A groove or a pocket can hold a ligand by enclosing it, but a long surface of mixed character has to be matched piece by piece. The site considered here, on a TadE family protein from Alphaproteobacteria, combines helices rich in aliphatic and aromatic side chains with strands, loops and scattered charges. The binder, a 78-residue minibinder with two helices, must cover the nonpolar parts without burying polar groups that have no partner. All structures and binding effects described here are calculated on a computer, not measured.

The target sequence is: MSGPKTRQRFAALIKNGDGAAAVEFALVSIPLFWMLMGTLEFGAMSLVQTSLDSAVAEVGRDIRTGTAQTTGLTKTDLEAAICDNLNDILSLECAGNLFLDVDRYDSFANVNSGTPVANGAMDAGQIGYTPGGANEVILVRAYYQWEVFTPLFGAVFANMQDGKRLVVSSMMFRNEPF

The starting binder is: SDDESEEIRKEEIRFRIEQLKKDIEVQENFVEFLKSIYEELGPYLSDASKALIIFAIKATEDFIKLMKEFLKKLEEQL

The predicted pose of the binder on its target:
């Protein structure tokens, strides 16, 4: 439905390269930069997920073998170990963002698999540290609140009320007969 | 029992799979948006702007391929 007058207007835009090119470059560059930042953010979140998985496996082994119990490792000691693992590649703020939840159960049937989130935020009252004794069932969970940094990506990546994305790793096992 | 422990593990993997599928969909929609811009506005864009869009399309498509490889590996853990 374009008439000759519309074609003349497009031709004039093509011929006026200096001002139109600068505006055009700005309009194209903003979405591209936004995409680049989002891609990098996804990569960073994926690295955090992988590091958290590795750290939980290590903490789980320390609890399952009784090493954590016999050497007297505290929740703070294990959180520091997880934080060190996370910060091998990235410089992450662990204070207020990293949570370790270690629960003991009488049997696998009694396990509460729910996430300790209330009103879109971590609920400290549901987080504890009970590594248990020999032959007990243990659920180890680590949570990291990733602050979404790409503008407007909070609505897409975030699954927490404060615009953060919760990264979760867990491991469930029966302690050895130590 | 071991069956209950295995189901909890699989439930977490399903959660990760659903999150990754959403992330892939976002990237695929963005590629479609970039391709639409290139098709509709290409005749009016400078060579520099065209090169940026082509680069972004190719980079995002490669990233989607990588994310789909991760998705396949997660699905294999079920």
């Amino acid at each position: 439905m374009s008439g000759p007058k519309t074609r003349q207007r497009f031709a004039a835009l093509i011929k006026n390269g200096d001002g139109a090119a600068a505006v055009e470059f700005a309009l194209v560059s903003i979405p591209l930069f936004w995409m680049l930042m989002g891609t990098l953010e996804f990569g960073a979140m994926s690295l955090v997920q992988t590091s958290l998985d590795s750290a939980v496996a290590e903490v789980g082994r320390d609890i399952r073998t009784g090493t954590a119990q016999t050497t007297g490792l505290t929740k703070t000691d294990l959180e520091a170990a997880i934080c060190d693992n996370l910060n091998d590649i990235l410089s992450l703020e662990c204070a207020g963002n990293l949570f370790l939840d270690v629960d003991r159960y009488d049997s696998f049937a009694n396990v509460n698999s729910g996430t300790p989130v209330a009103n879109g935020a971590m609920d400290a009252g549901q987080i504890g540290y009970t590594p248990g004794g020999a032959n007990e069932v243990i659920l180890v969970r680590a949570y990291y609140q990733w602050e979404v940094f790409t503008p407007l990506f909070g609505a897409v990546f975030a699954n927490m009320q404060d615009g953060k994305r919760l990264v979760v790793s867990s491991m469930m096992f029966r302690n050895e007969p130590f | 029992s071991d069956d209950e422990s295995e189901e909890i593990r699989k439930e977490e993997i399903r959660f990760r799979i659903e999150q990754l599928k959403k992330d892939i969909e976002v990237q695929e929609n963005f590629v479609e948006f970039l391709k639409s811009i290139y098709e509709e506005l290409g005749p009016y864009l400078s060579d520099a702007s065209k090169a940026l869009i082509i680069f972004a399309i190719k980079a995002t498509e490669d990233f989607i391929k990588l994310m789909k490889e991760f998705l396949k590996k997660l699905e294999e853990q079920l």

Changes always refer to the binder. Each trial is compared with the working design, the best so far, which at first is the starting binder.

The first trial, p.Asp2Trp, replaces an acid at the beginning of helix 1 that has no steady contact with the target. The change is predicted to be neutral and is not kept. The tryptophan finds no lasting partner either, so its large ring apparently goes unused in this pose.

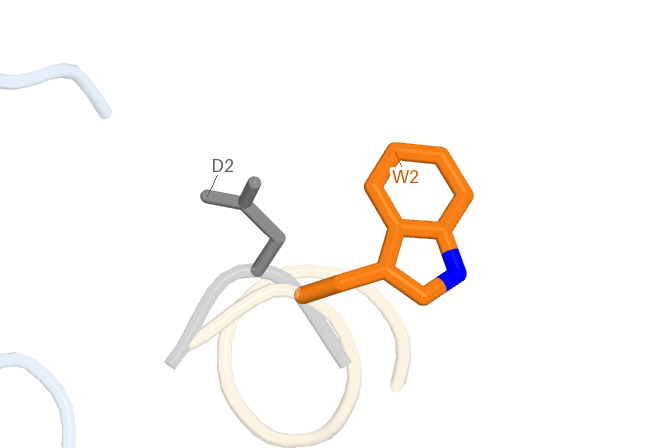
The site of p.Asp2Trp, with no target residue near enough to draw; close-ups show the old side chain in gray, the new in orange and target residues in blue. Only one of the repeated predictions is pictured each time, with dashes for its possible hydrogen bonds; the discussion ignores those that don't recur across predictions.

Trial 2 is p.Arg16Met + p.Leu34Val, both in helix 1. Arg16 packs against target Gln49, forms a salt bridge with target Asp53 and hydrogen-bonds to the backbone of target Val168, while Leu34 makes no steady contact. The variant is a poorer predicted binder, and its pose is uncertain. Methionine cannot reproduce arginine's polar interactions, but valine also suits a helix less well than leucine, so either change could be responsible.

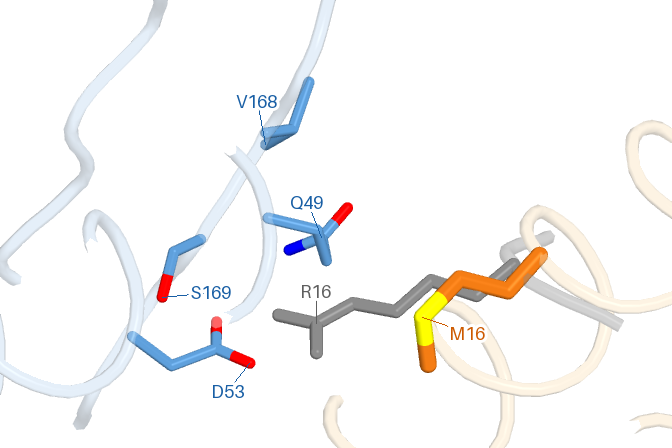
The p.Arg16Met change with target Gln49, Asp53, Val168 and Ser169.

In trial 3, p.Glu12Gln + p.Phe63Tyr alters one residue in each helix. Glu12 hydrogen-bonds to the side chain and backbone of target Ser170 and rests on target Ser169, near the like charge of target Asp53. Phe63 packs against target Thr39 and Phe42. The pair is strongly disfavored by the calculation, and no reliable complex emerges. An added hydroxyl may fit badly beside target Phe42, although its effect cannot be separated from that of the glutamine.

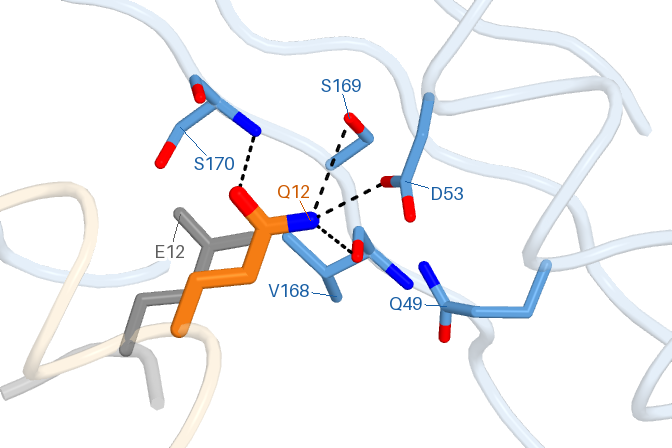
The p.Glu12Gln change with target Asp53, Ser169 and Ser170.

Trial 4, p.Asp23Glu, lengthens a helix 1 residue that pairs with target Arg165 and lies against target Phe42 and Phe157. Binding is predicted to weaken greatly, and the model gives no dependable pose. Since the charge is unchanged, geometry is the likely cause: one more methylene could displace the carboxylate from its partner or crowd the neighboring rings.

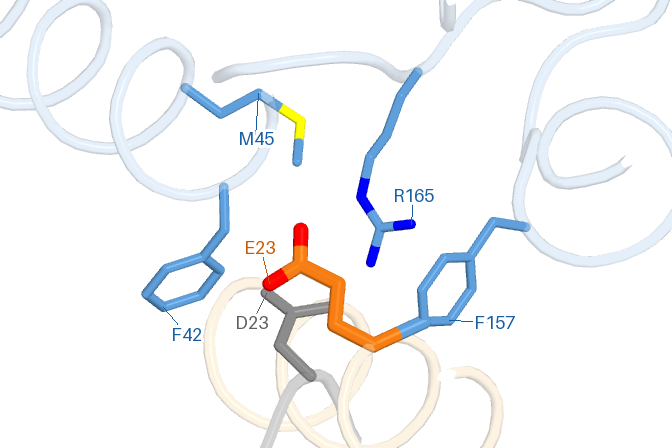
The p.Asp23Glu change with target Phe42, Met45, Phe157 and Arg165.

Trial 5 combines p.Arg16Ile + p.Phe30Asp + p.Ile53Met + p.Ala56Val. Besides the polar contacts of Arg16, this involves the packing of Phe30 on target Trp34 and Met35 and, in helix 2, of Ile53 on target Val28 and Ala56 on target Leu32. The set is predicted to be highly deleterious, and the binder cannot be placed with confidence. A carboxylate facing nonpolar side chains is a plausible liability, as is the missing arginine, but no single change is isolated.

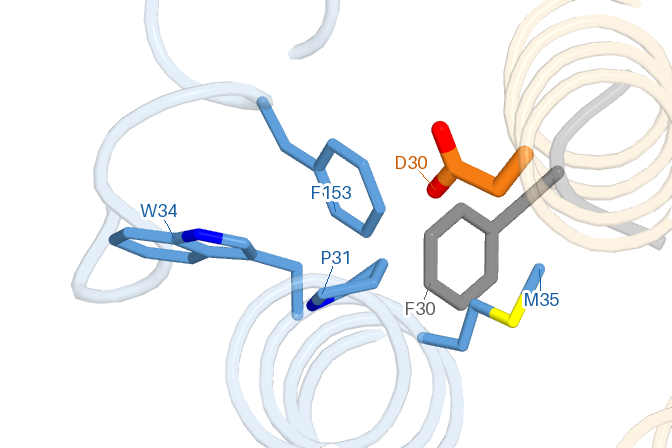
The p.Phe30Asp change with target Pro31, Trp34, Met35 and Phe153.

Trial 6, p.Phe33Met, concerns a helix 1 ring that only grazes target Pro31. Predicted binding is essentially unchanged, and the working design stands. Methionine makes no steady contact, which suggests that this marginal position contributes little.

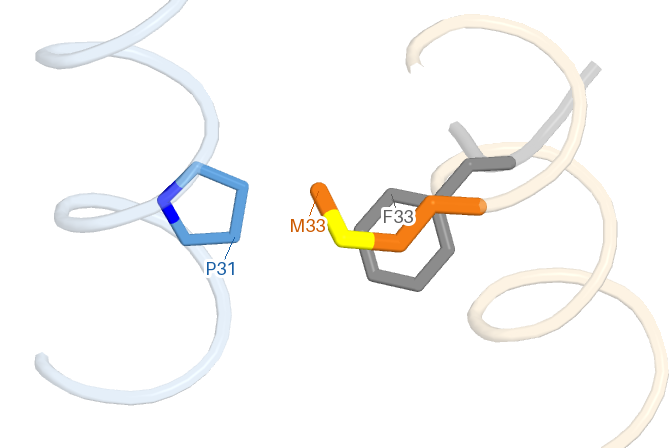
The p.Phe33Met change beside target Pro31.

Trial 7 is p.Gln19Trp, in helix 1, where the glutamine lightly touches target Asn159 and Arg165. The tryptophan variant is predicted to bind more weakly. Its pose is too uncertain to yield contacts, but a bulky indole may be hard to accommodate next to these polar residues.

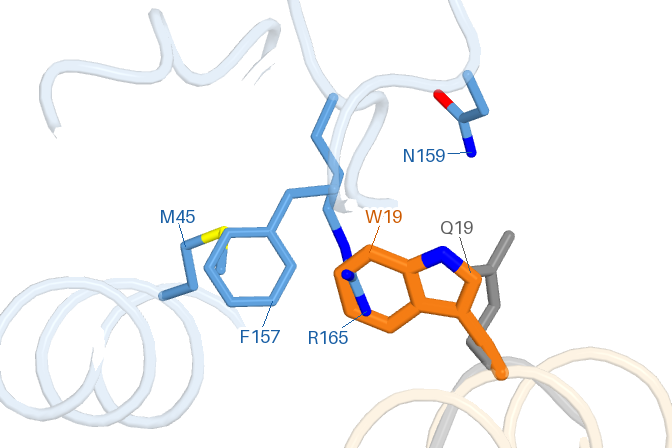
The p.Gln19Trp variant laid onto the earlier design's pose, with target Met45, Phe157, Asn159 and Arg165.

Trial 8, p.Ser5Ala + p.Ile8Val, trims two side chains early in helix 1. Ser5 just reaches target Phe108 and Met172, and Ile8 packs on target Val111 and Met172. The calculation favors the pair, which enters the working design. Ala5 now packs against target Phe108 and Met172, while Val8 retains only the methionine contact. Losing a hydroxyl and a little bulk may let the helix settle against this nonpolar patch, though the two contributions are not resolved.

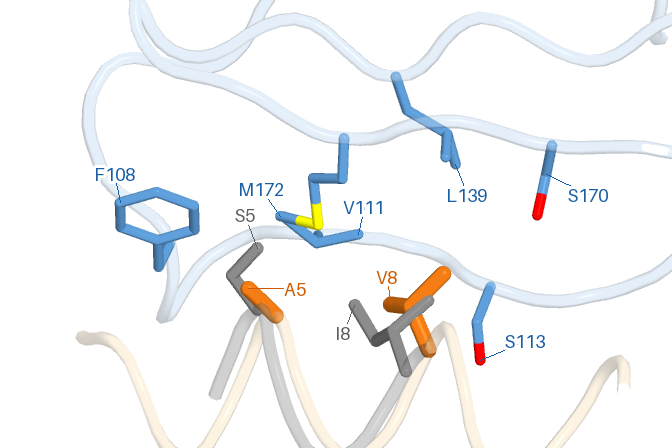
The p.Ser5Ala and p.Ile8Val changes with target Phe108, Val111, Leu139 and Met172.

Trial 9 applies p.Arg16Met + p.Gln19Phe + p.Leu41Met + p.Ser49Asn. Arg16 still has its contacts with target Gln49, Asp53 and Val168, and Gln19 now packs on target Arg165 and hydrogen-bonds to the backbone of target Leu166. Leu41, late in helix 1, brushes target Leu27, and Ser49, in helix 2, hydrogen-bonds to target Glu24. The result is a much poorer predicted binder with no trustworthy pose. Disturbing three polar contact sites at once could explain this, without showing which matters most.

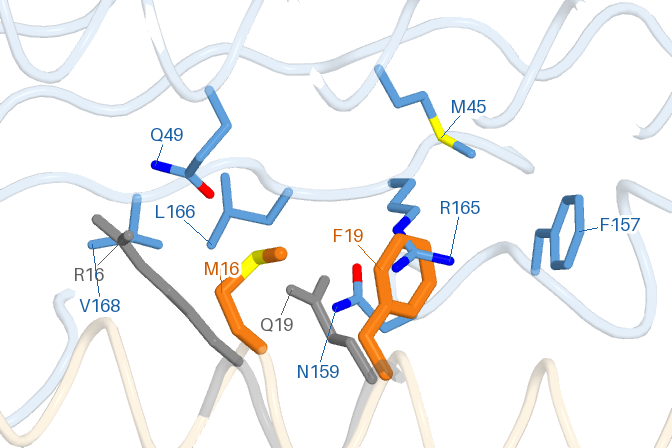
The p.Arg16Met and p.Gln19Phe changes laid onto the earlier design's pose, with target Gln49, Asn159, Arg165, Leu166 and Val168.

Trial 10, p.Ala56Met, enlarges a helix 2 residue that at this stage scarcely reaches target Leu32 and Met35. It is predicted to strengthen binding greatly and is carried forward. Met56 packs against target Pro31, Leu32 and Met35. Elsewhere, binder Val26 gains contact with target Trp34, and binder Glu11 hydrogen-bonds to target Ser113. A long, flexible, nonpolar side chain probably fills space that alanine leaves open. The shorter, branched valine of trial 5 came with other changes and offers no clean comparison.

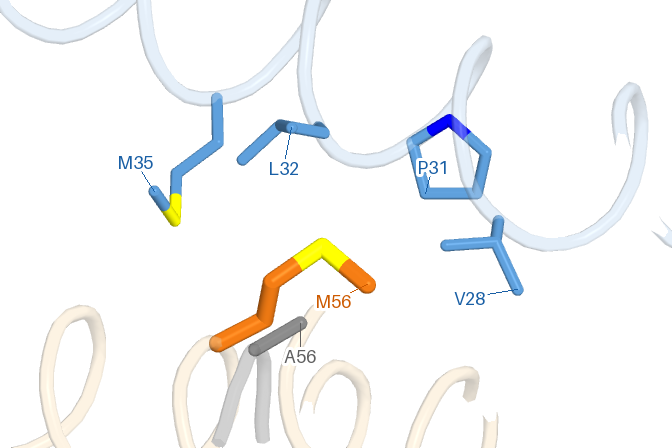
The p.Ala56Met change with target Val28, Pro31, Leu32 and Met35.

Trial 11 is p.Glu12Met + p.Leu66Phe. Glu12 remains hydrogen-bonded to target Ser170 and close to target Asp53, whereas Leu66, in helix 2, has no steady partner. The combination is predicted to be neutral and is set aside. Met12 packs on target Ser169 and Ser170 without the hydrogen bonds, and Phe66 makes only glancing contact with target Phe42. Relief of charge repulsion may offset the lost bonds. Glutamate thus seems dispensable here, which casts some suspicion on the tyrosine in trial 3.

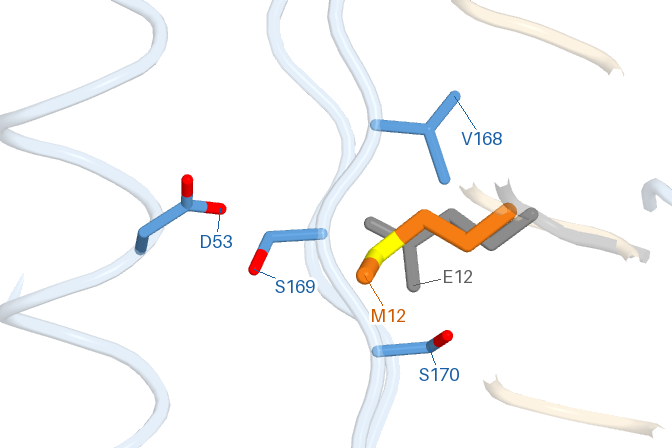
The p.Glu12Met change with target Asp53, Val168, Ser169 and Ser170.

Trial 12, p.Arg16Thr, shortens the residue that packs on target Gln49 and pairs with target Asp53. This single change is predicted to be severely deleterious. Thr16 makes no steady contact, and binder Leu20 loses its packing on target Phe42. Threonine lacks both the reach and the charge of arginine. The methionine and isoleucine variants also fared badly, so arginine's combination of length and a polar tip probably matters.

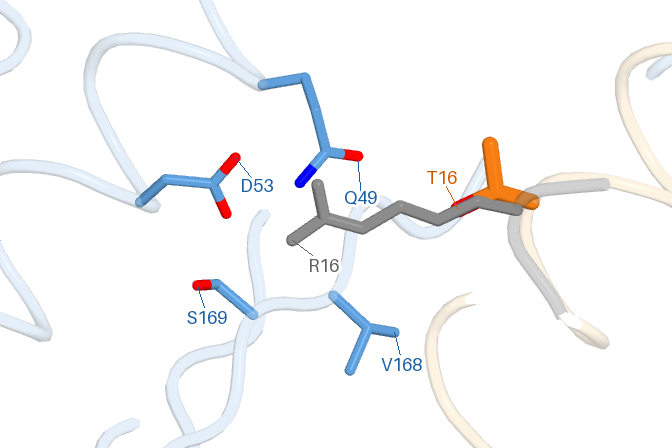
The p.Arg16Thr change with target Gln49, Asp53, Val168 and Ser169.

Trial 13 brings together p.Gln19Ile + p.Phe33Leu + p.Phe55Tyr + p.Phe70Tyr. Gln19 contacts target Arg165 and the backbone of target Leu166, and Phe33 skims target Pro31. In helix 2, Phe55 lightly touches target Met35, and Phe70 packs on target Phe42. The calculation disfavors this set. Ile19 keeps the packing but not the hydrogen bond, and the other three new residues have no steady contacts, although binder Asp23 regains target Phe42. The lost hydrogen bond and the lost ring contact at position 70 are both plausible causes.

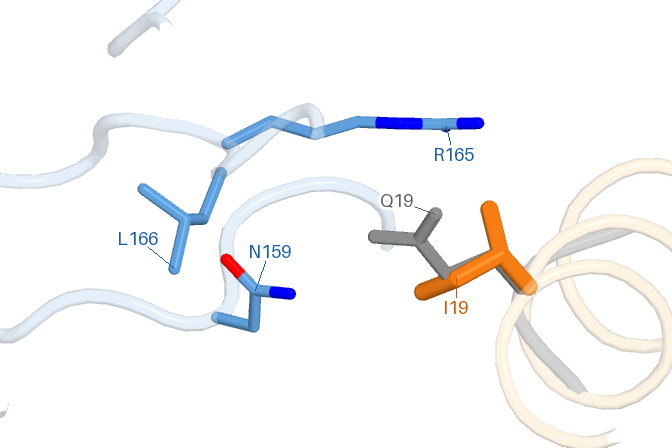
The p.Gln19Ile change with target Asn159, Arg165 and Leu166.

In trial 14, p.Glu11Asn replaces a helix 1 acid that hydrogen-bonds to target Ser113. The calculation finds little difference, and the change is not adopted. Asn11 makes a hydrogen bond to the same serine, and binder Asp23 again picks up target Phe42. A neutral amide apparently serves this loop as well as a carboxylate does.

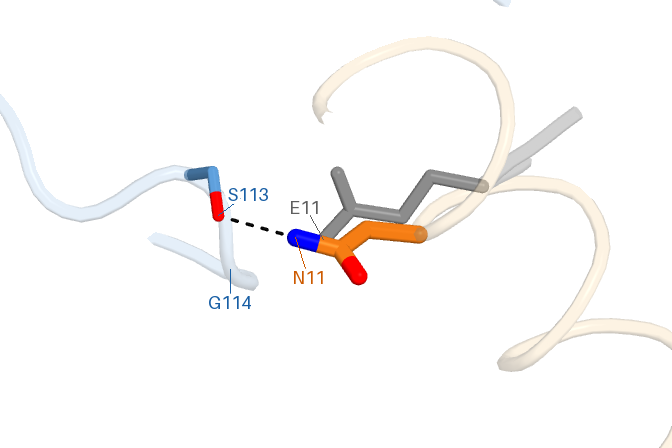
The p.Glu11Asn change with target Ser113 and Gly114.

Trial 15 is p.Asp2Trp + p.Glu11Asn + p.Glu12Met + p.Gln19Asn. Beforehand, Asp2 has no steady contact, Glu11 bonds to target Ser113, Glu12 to target Ser170, and Gln19 to the backbone of target Leu166. The variant is predicted to bind more tightly and becomes the working design. Trp2 now packs on target Val137, Met172 and Phe173, and Met12 on target Gly114, Arg141, Val168 and Ser170. Asn11 only brushes target Ser113, while Asn19 hydrogen-bonds to target Asn159 and rests on target Arg165.

Unchanged residues also trade partners. Binder Ser1 forms a backbone-to-backbone hydrogen bond with target Asp106, and binder Glu4 and Ala5 reach target Tyr105. Binder Val8 leaves target Met172, and binder Arg16 loses its salt bridge to target Asp53. The beginning of helix 1 appears to have reseated itself, which could explain how three changes seen earlier in neutral trials now belong to a favored set. No one change can take the credit, and the asparagine at 19 is never tested alone.

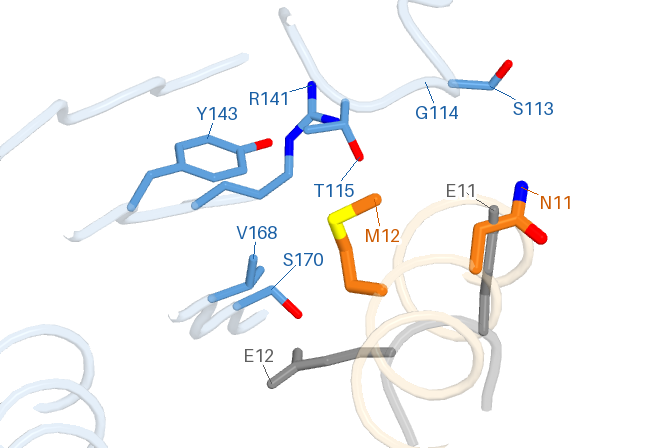
The p.Glu11Asn and p.Glu12Met changes with target Ser113, Gly114, Arg141, Val168 and Ser170.

The best design overall carries p.Asp2Trp + p.Ser5Ala + p.Ile8Val + p.Glu11Asn + p.Glu12Met + p.Gln19Asn + p.Ala56Met. It is a far better predicted binder than the start, with a confidently modelled interface.

Its sequence is: SWDEAEEVRKNMIRFRIENLKKDIEVQENFVEFLKSIYEELGPYLSDASKALIIFMIKATEDFIKLMKEFLKKLEEQL

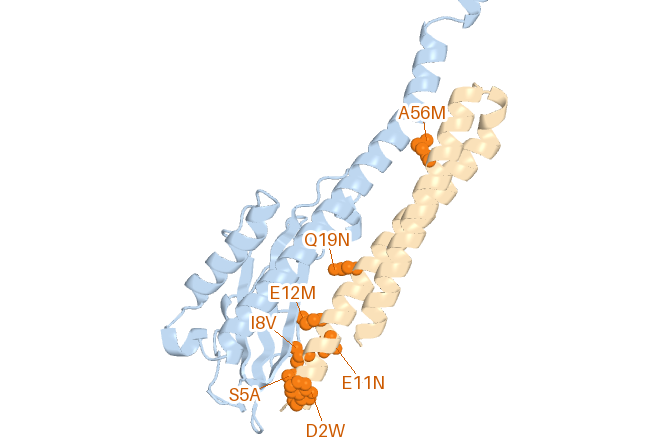
The whole final complex, with the target in pale blue, the binder in pale orange and side chains that differ from the start as orange spheres.

Against the target's helices, the predictions favor nonpolar side chains long enough to make contact. The clearest case is binder Met56, on target Pro31, Leu32 and Met35. Binder Val26 and Phe30 cover target Trp34, and binder Leu20, Phe63, Met67 and Phe70 gather around target Phe42. At one end, binder Ser46 and Ser49 offer hydroxyls to target Glu24. Along the target's strands and loops, the favored arrangement has small residues at binder positions 5 and 8 and larger nonpolar ones at 2 and 12, with support only in combination.

In the middle of helix 1, the predictions favor polar groups of a particular length: aspartate at 23 for target Arg165, a small amide at 19, and arginine at 16 against target Gln49, even though its salt bridge does not persist. They argue against lengthening binder Asp23, replacing binder Arg16 or putting a bulky hydrophobic residue at 19. Less certainly, they also discourage a charge at binder position 30 and hydroxyls on the rings that meet target Phe42.